# Nanobody variants against a bacterial histidine kinase

Target, a bacterial histidine kinase (possibly a single domain): MKGRLLIVEDEPGIRNLLAQLFRAEGYETDVAVDGEEAIVYLQEAVYDLLLMDVNMPGRTGIEVLRHQDRIGRRVRTILMTALGEKEAMEEAKRLGVVAFFGKPFDIFELKKEVTVQISHDVSG

Starting nanobody, numbered sequentially rather than by an antibody scheme: QVQLQESGGGLVQAGGSLRLSCAASERSLRISIMGWYRQAPGKEREFVATIYYLGETFYADSVKGRFTISRDNAKNTVYLQMNSLKPEDTAVYYCAAMAISSGRPERYWGQGTQVTVSS

Predicted structure:
């Protein structure tokens, strides 16, 4: 098993594409439709990497990360943003975000980044 | 499989208070998140507040300082104390719960309770 991912995306087409992509690559992959569902997954399981949209209705990607920080359970995260607001990106890095991907994204570059970030814990 | 029963809605004058309650049918099930959403006519359902099993709370900006969420884990019941109510708080309030079932979250909704705030 290459690692365990949580994908958080409210758009069904993108969510299904990413889930299929990373499961085909050999990752154990869960999907959440919004920030509240993401928090439940993060409470109940340990994930090597969170792949999360910033712009979601209700609790945003940043608010998910703030919640995780408040309960002491930060998780390494790749944020998928349309275009970054500088202040939001700086806070995101403080909260454990290790990379940013704009939409639209290149599937091959995203796969490469996930590989890098999951292996980071082992190689140090 | 989890049924949620809301109570406490009604008509109240602006500045007044109401307390909503919502009990889950299954007392033995650990419910990870309980919370409240609301839907005004012609609008999408919006987040109001949630509370974790271990007590961490989160509120929408529009209700901070006026609403307080709490839960009783032994009763699988969530409460929403709504103070300083405004006409714009008028909506159907839906209880929401999320619990792990077969290794994944399952989300449950109540049928809703009407809150009407008159000026």

All structures and binding outcomes described here were computed, not measured.

## S32V

The first candidate changed Ser32 in the binder's CDR1, which lay against target Val40 and hydrogen-bonded to Glu44. In the presence of S32V, predicted binding was enhanced, and the mutation was kept. Valine gave up the hydrogen bond but stayed on Val40, while binder Tyr52 reached target Ile71 and binder Tyr53 engaged target Gln43. A nonpolar side chain probably made a better neighbour for Val40.

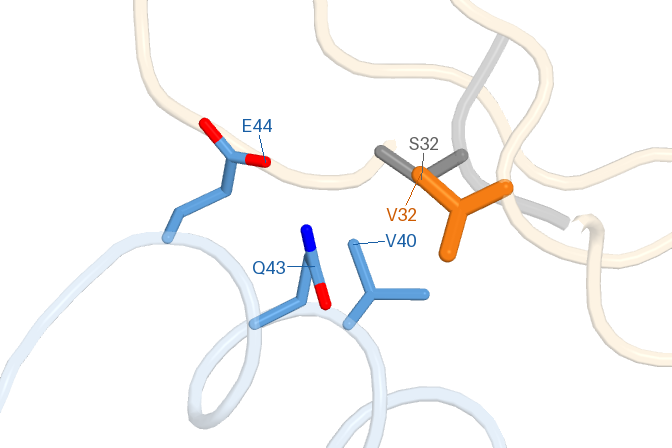
S32V, with the old side chain in gray, the new one in orange, and target Val40, Gln43 and Glu44 in blue. Here and below, any dashes link polar atoms that lie close in one sampled model; a bond that most other predictions lack is treated as absent in the text.

## T50Y

Binder Thr50, in CDR2, rested on target Glu36 and hydrogen-bonded to both Glu36 and Arg59. Swapping in T50Y was predicted to leave the nanobody a far weaker binder, so threonine stayed. The candidate could not be placed reliably on the target, leaving its contacts unknown. The ring may have been too large for the site.

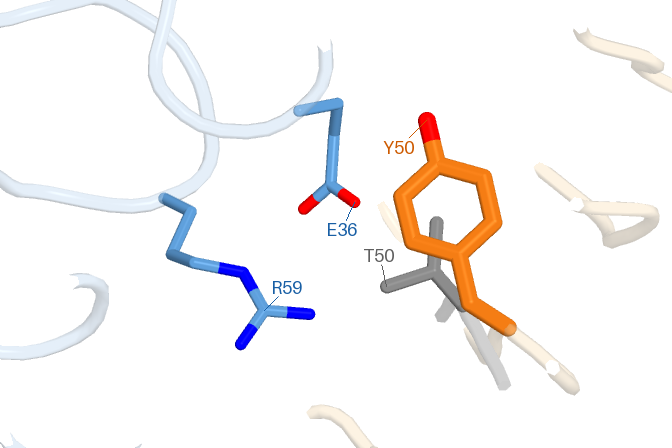
T50Y beside target Glu36 and Arg59.

## T50Q and P105F

This candidate changed Thr50 again, along with CDR3 Pro105, which sat against target Glu37, Val40 and Tyr41. The computed call for the pair was greatly weakened binding relative to the best design so far, and both were dropped. No dependable bound structure emerged. Losing threonine's hydrogen bonds was a plausible cause, but the effect of P105F could not be separated.

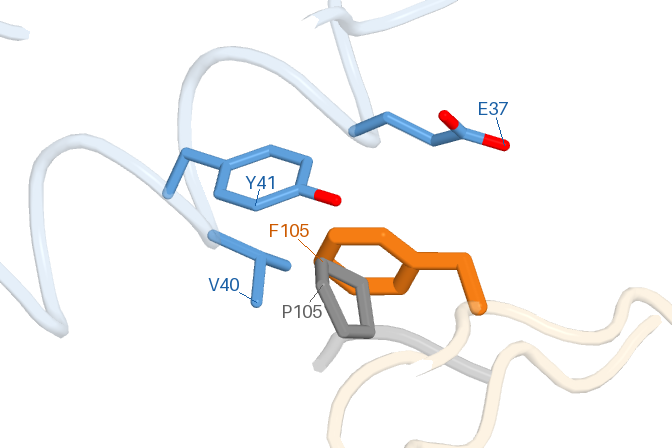
P105F with target Glu37, Val40 and Tyr41.

## I33V and Y52D

In CDR1, Ile33 touched target Glu36, Ile39 and Val40. In CDR2, Tyr52 lay against target Ile39, His67 and Ile71 and hydrogen-bonded to Gln43. The variant carrying I33V and Y52D was a stronger predicted binder than the best design so far, and both mutations were carried forward.

Binder Val33 touched only target Glu36, and Asp52 formed a salt bridge with target Arg59. Binder Tyr53 moved from target Gln43 to His67, while binder Glu56 came near the like-charged target Glu63. The new charge pairing may have outweighed the lost packing, though neither mutation was tested alone.

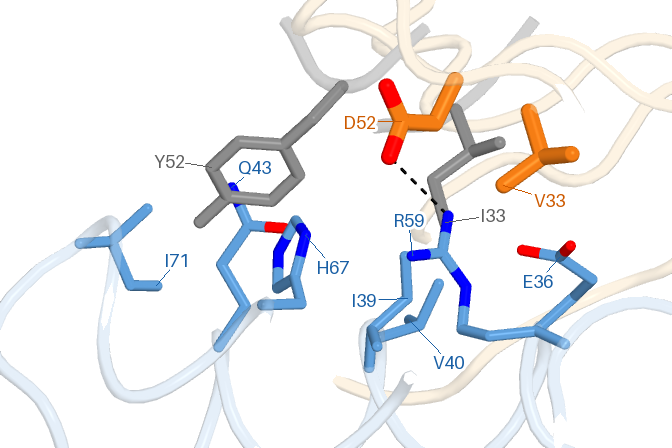
Y52D and I33V among target Glu36, Ile39, Val40, Gln43, Arg59, His67 and Ile71.

## R107K

Arg107 in CDR3 formed salt bridges with target Asp34 and Glu37. With R107K present, modelled binding appeared sharply diminished, and arginine was retained. Lysine only grazed Asp34 despite carrying the same charge. Spanning both carboxylates probably required arginine's longer reach and broad guanidinium group.

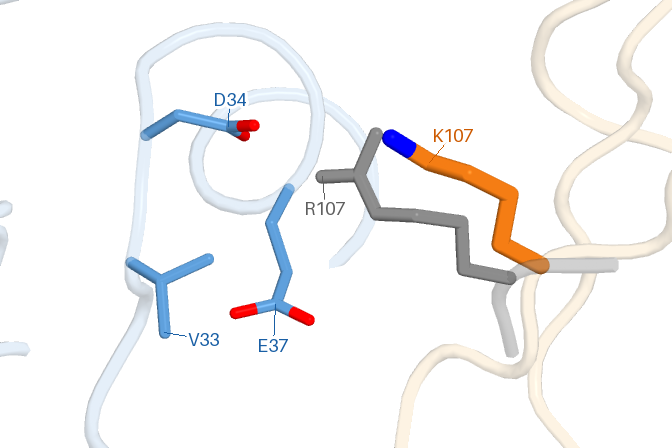
R107K near target Val33, Asp34 and Glu37.

## T50V and F58M

Two CDR2 residues changed together: Thr50, hydrogen-bonded to target Glu36, and Phe58, which covered target Gly58, Arg59 and Glu63. Introducing T50V and F58M was expected to make the nanobody a much weaker binder, and neither was kept. Val50 hardly reached Glu36, and Met58 kept only the Glu63 contact. Valine matches threonine in shape but lacks its hydroxyl, while methionine lacks a flat ring, so either loss could have been responsible.

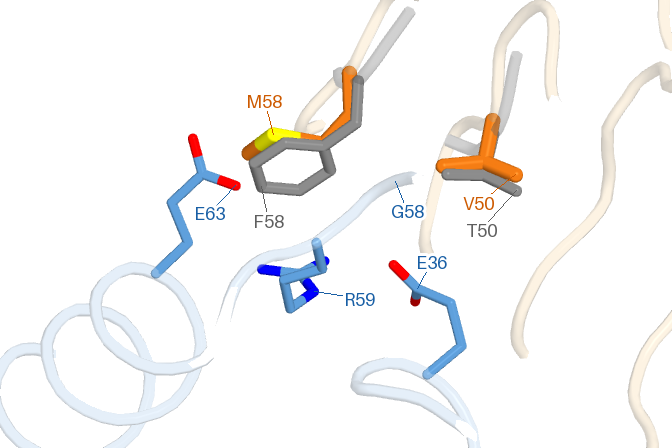
F58M and T50V with target Glu36, Gly58, Arg59 and Glu63.

## Y53F and F58K

CDR2 Tyr53, which leaned on target His67 and hydrogen-bonded to it, was mutated alongside Phe58. The prediction for Y53F with F58K was binding far below that of the best design so far, which stayed in place. Phe53 made no stable contact with the target. Lys58 formed a salt bridge with target Glu63, but binder Asp52 and Glu56 both lost theirs with target Arg59. A positive charge beside Arg59 may have disturbed this region, although the pair alone could not show which mutation mattered.

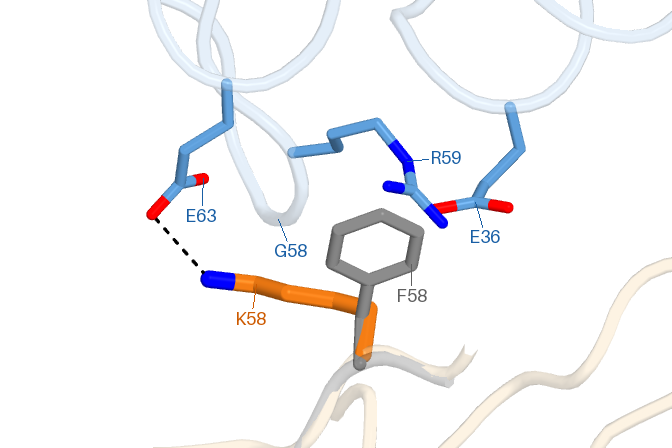
F58K with target Glu36, Gly58, Arg59 and Glu63, the old binder overlaid on the new pose.

## G103I

Gly103 in CDR3 made only glancing contact with target Glu44. The G103I variant was computed to be a weaker binder than the best design so far and was set aside. Isoleucine merely brushed target Tyr41, and contacts shifted in CDR1 and CDR2. The local contacts did not explain the decline; the loop may have needed glycine's backbone freedom.

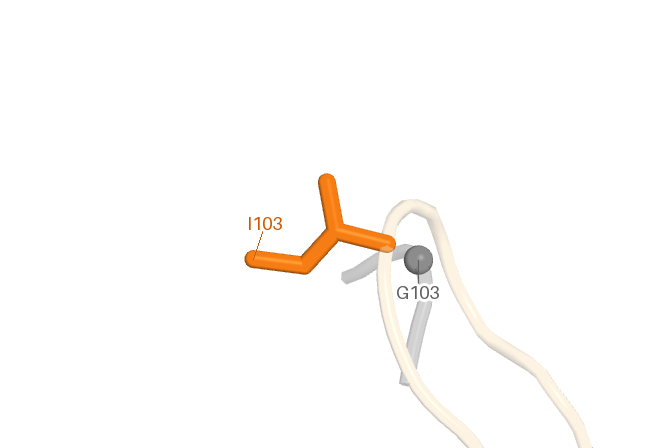
G103I, with the old binder overlaid on the new pose and no target residue near enough to draw.

## R104D

Arg104 in CDR3 formed a salt bridge with target Asp30 and both rested on and hydrogen-bonded to target Tyr41. In the presence of R104D, predicted binding was diminished, so arginine stayed. Aspartate kept only a marginal contact with Tyr41. It was probably too short to cover the ring, and its charge could not pair with Asp30.

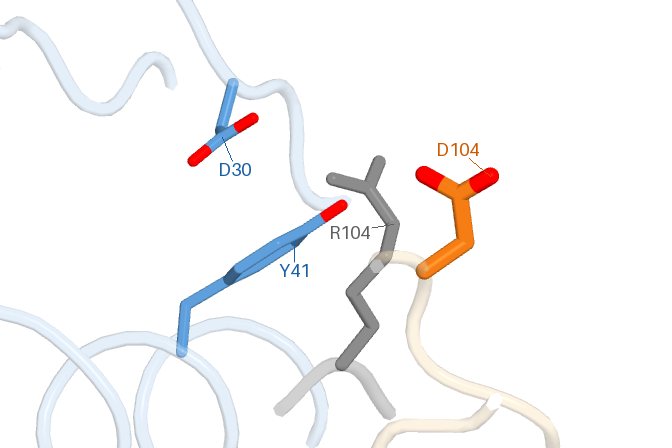
R104D beside target Asp30 and Tyr41.

## Y53F

This time Y53F came alone, removing the hydroxyl from the binder residue that engaged target His67. The swap left the nanobody a weaker predicted binder and was not kept. Phe53 settled against target Gln43 instead, suggesting that the hydroxyl had held the ring at His67. The salt bridges to target Arg59 disappeared here too, so their loss did not require F58K. The decline was smaller than for the double mutant, however, implying that F58K had carried its own cost.

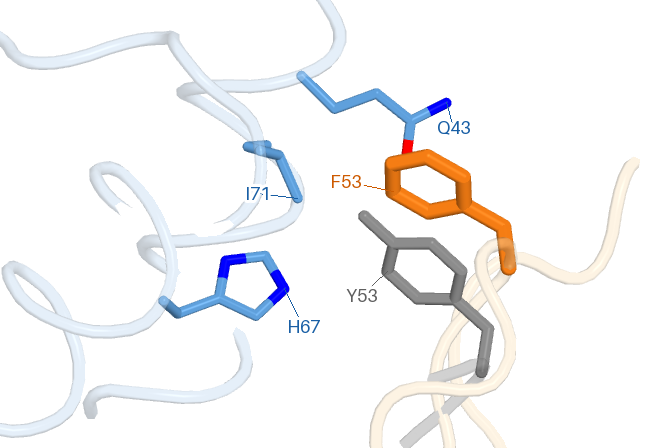
Y53F with target Gln43, His67 and Ile71.

## I100A

Ile100 in CDR3 lay across target Val40 and Glu44. For I100A, the computed call was roughly unchanged binding, and the best design so far kept isoleucine. Alanine still touched Glu44 but no longer reached Val40. That contact may have been dispensable because other binder residues also covered Val40.

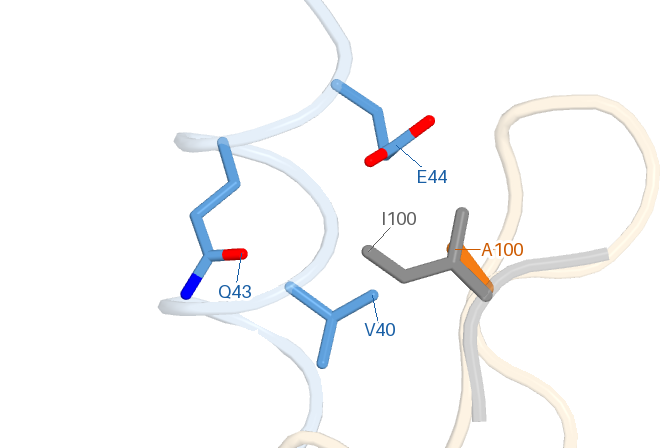
I100A near target Val40, Gln43 and Glu44.

## M98E and R104H

Both mutations fell in CDR3, where Met98 touched target Glu36, Glu37 and Val40, and Arg104 held target Asp30 and Tyr41. The variant with M98E and R104H was modelled as a weaker binder than the best design so far and was dropped. Glu98 stayed on Glu36 but brought its negative charge close to Glu37, while His104 made no lasting contact. Charge repulsion and the lost salt bridge were both plausible causes.

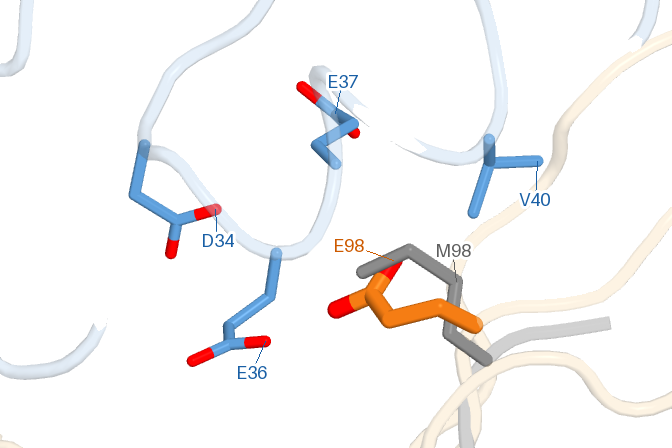
M98E among target Asp34, Glu36, Glu37 and Val40.

## P105V

Binder Pro105, in CDR3, still rested on target Glu37, Val40 and Tyr41. With P105V in place, computed binding appeared enhanced, and this candidate became the best design so far. Valine kept those contacts and added a backbone hydrogen bond to Tyr41, perhaps because removing the proline ring freed the backbone.

In CDR1, Arg30 gained packing against target Glu44, and Val32 against Gln43 and Glu44. Binder Asp52 lost its salt bridge to target Arg59, and binder Tyr53 its hydrogen bond to target His67, so neither interaction seemed essential in this setting.

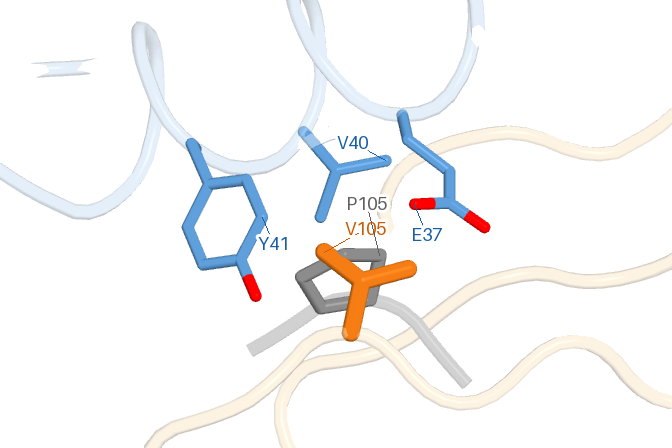
P105V against target Glu37, Val40 and Tyr41.

## V33T

Binder Val33, in CDR1, now sat against target Val40. Swapping in V33T was predicted to leave a weaker binder, and valine was retained. Threonine kept the Val40 contact, but binder Arg30 lost its packing on target Glu44, and binder Thr50 its hydrogen bond to target Arg59. A hydroxyl probably suited this nonpolar spot less well than a methyl group.

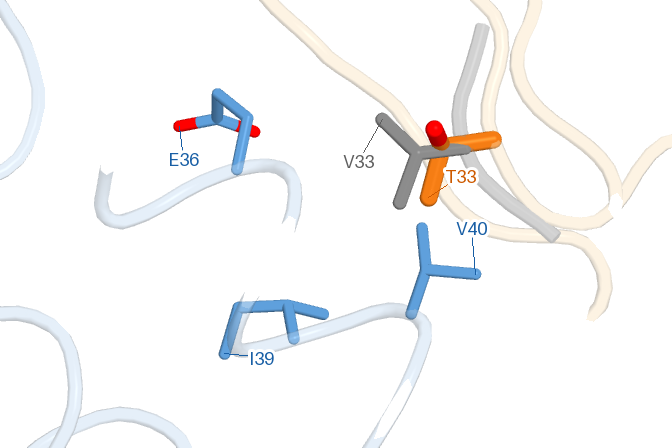
V33T with target Glu36, Ile39 and Val40.

## I100L

At this stage CDR3 Ile100 contacted target Val40, Tyr41 and Glu44. The prediction for I100L was binding about level with the best design so far, and the mutation was not adopted. Leucine kept Tyr41 and Glu44 but lost Val40. As with alanine, the result suggested that this position's contact with Val40 contributed little.

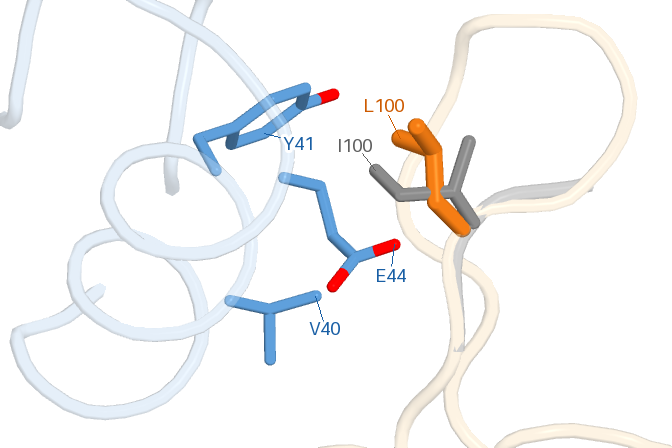
I100L beside target Val40, Tyr41 and Glu44.

## D52Q

Asp52 in CDR2 now lay against target Gln43 and hydrogen-bonded to both Gln43 and His67. The D52Q variant was a far weaker predicted binder than the best design so far, so aspartate stayed. Glutamine only skimmed target Glu36, Ile39, Gln43 and Arg59, and CDR1 lost packing on target Gln43 and Glu44. The site seemed to favor a short, charged hydrogen-bond acceptor, although length and charge changed together.

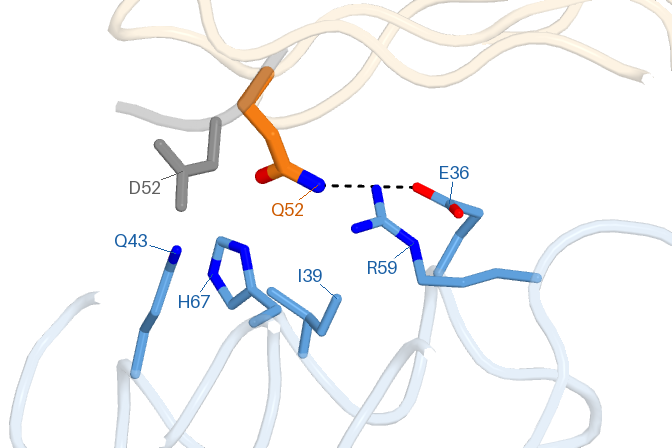
D52Q among target Glu36, Ile39, Gln43, Arg59 and His67.

## S32V, I33V, Y52D and P105V together

The best design overall carried these four mutations and was predicted to bind far better than the starting nanobody, with a confidently modelled interface.

Final sequence: QVQLQESGGGLVQAGGSLRLSCAASERSLRIVVMGWYRQAPGKEREFVATIDYLGETFYADSVKGRFTISRDNAKNTVYLQMNSLKPEDTAVYYCAAMAISSGRVERYWGQGTQVTVSS

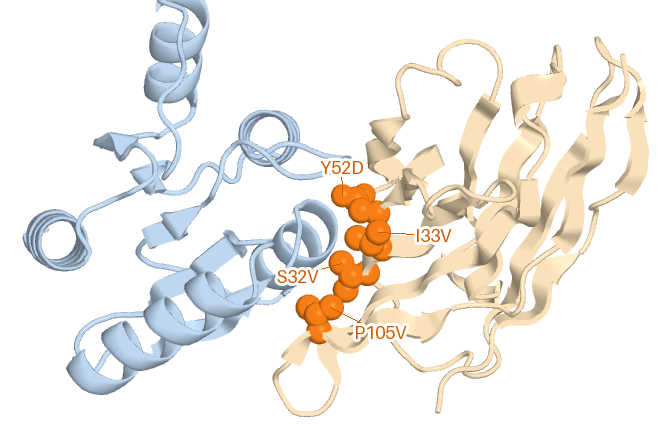
The whole final complex, with the target in pale blue, the binder in pale orange, and side chains that differ from the start as orange spheres.

## What the predictions favored

Around target Val40 and Tyr41, the predictions favored compact nonpolar side chains, with valine at binder positions 32, 33 and 105 and Met98 alongside. The target's nearby acidic residues were best met by arginine: binder Arg107 for Asp34 and Glu37, and binder Arg104, which reached Asp30 in an intermediate design.

In CDR2, the preferred residues were Thr50, with its hydroxyl for target Glu36 and Arg59, and Asp52 for target Gln43 and His67. Tyrosine was favored at binder position 53. So was the ring of binder Phe58 over target Arg59 and Glu63, though that evidence came only from paired mutations.

Binder position 100 tolerated both alanine and leucine. Elsewhere on the binder, the predictions argued against bulk at 50 or 103, threonine at 33, glutamine at 52, lysine at 107, and new negative charge facing the target's acidic residues at 104 and possibly 98.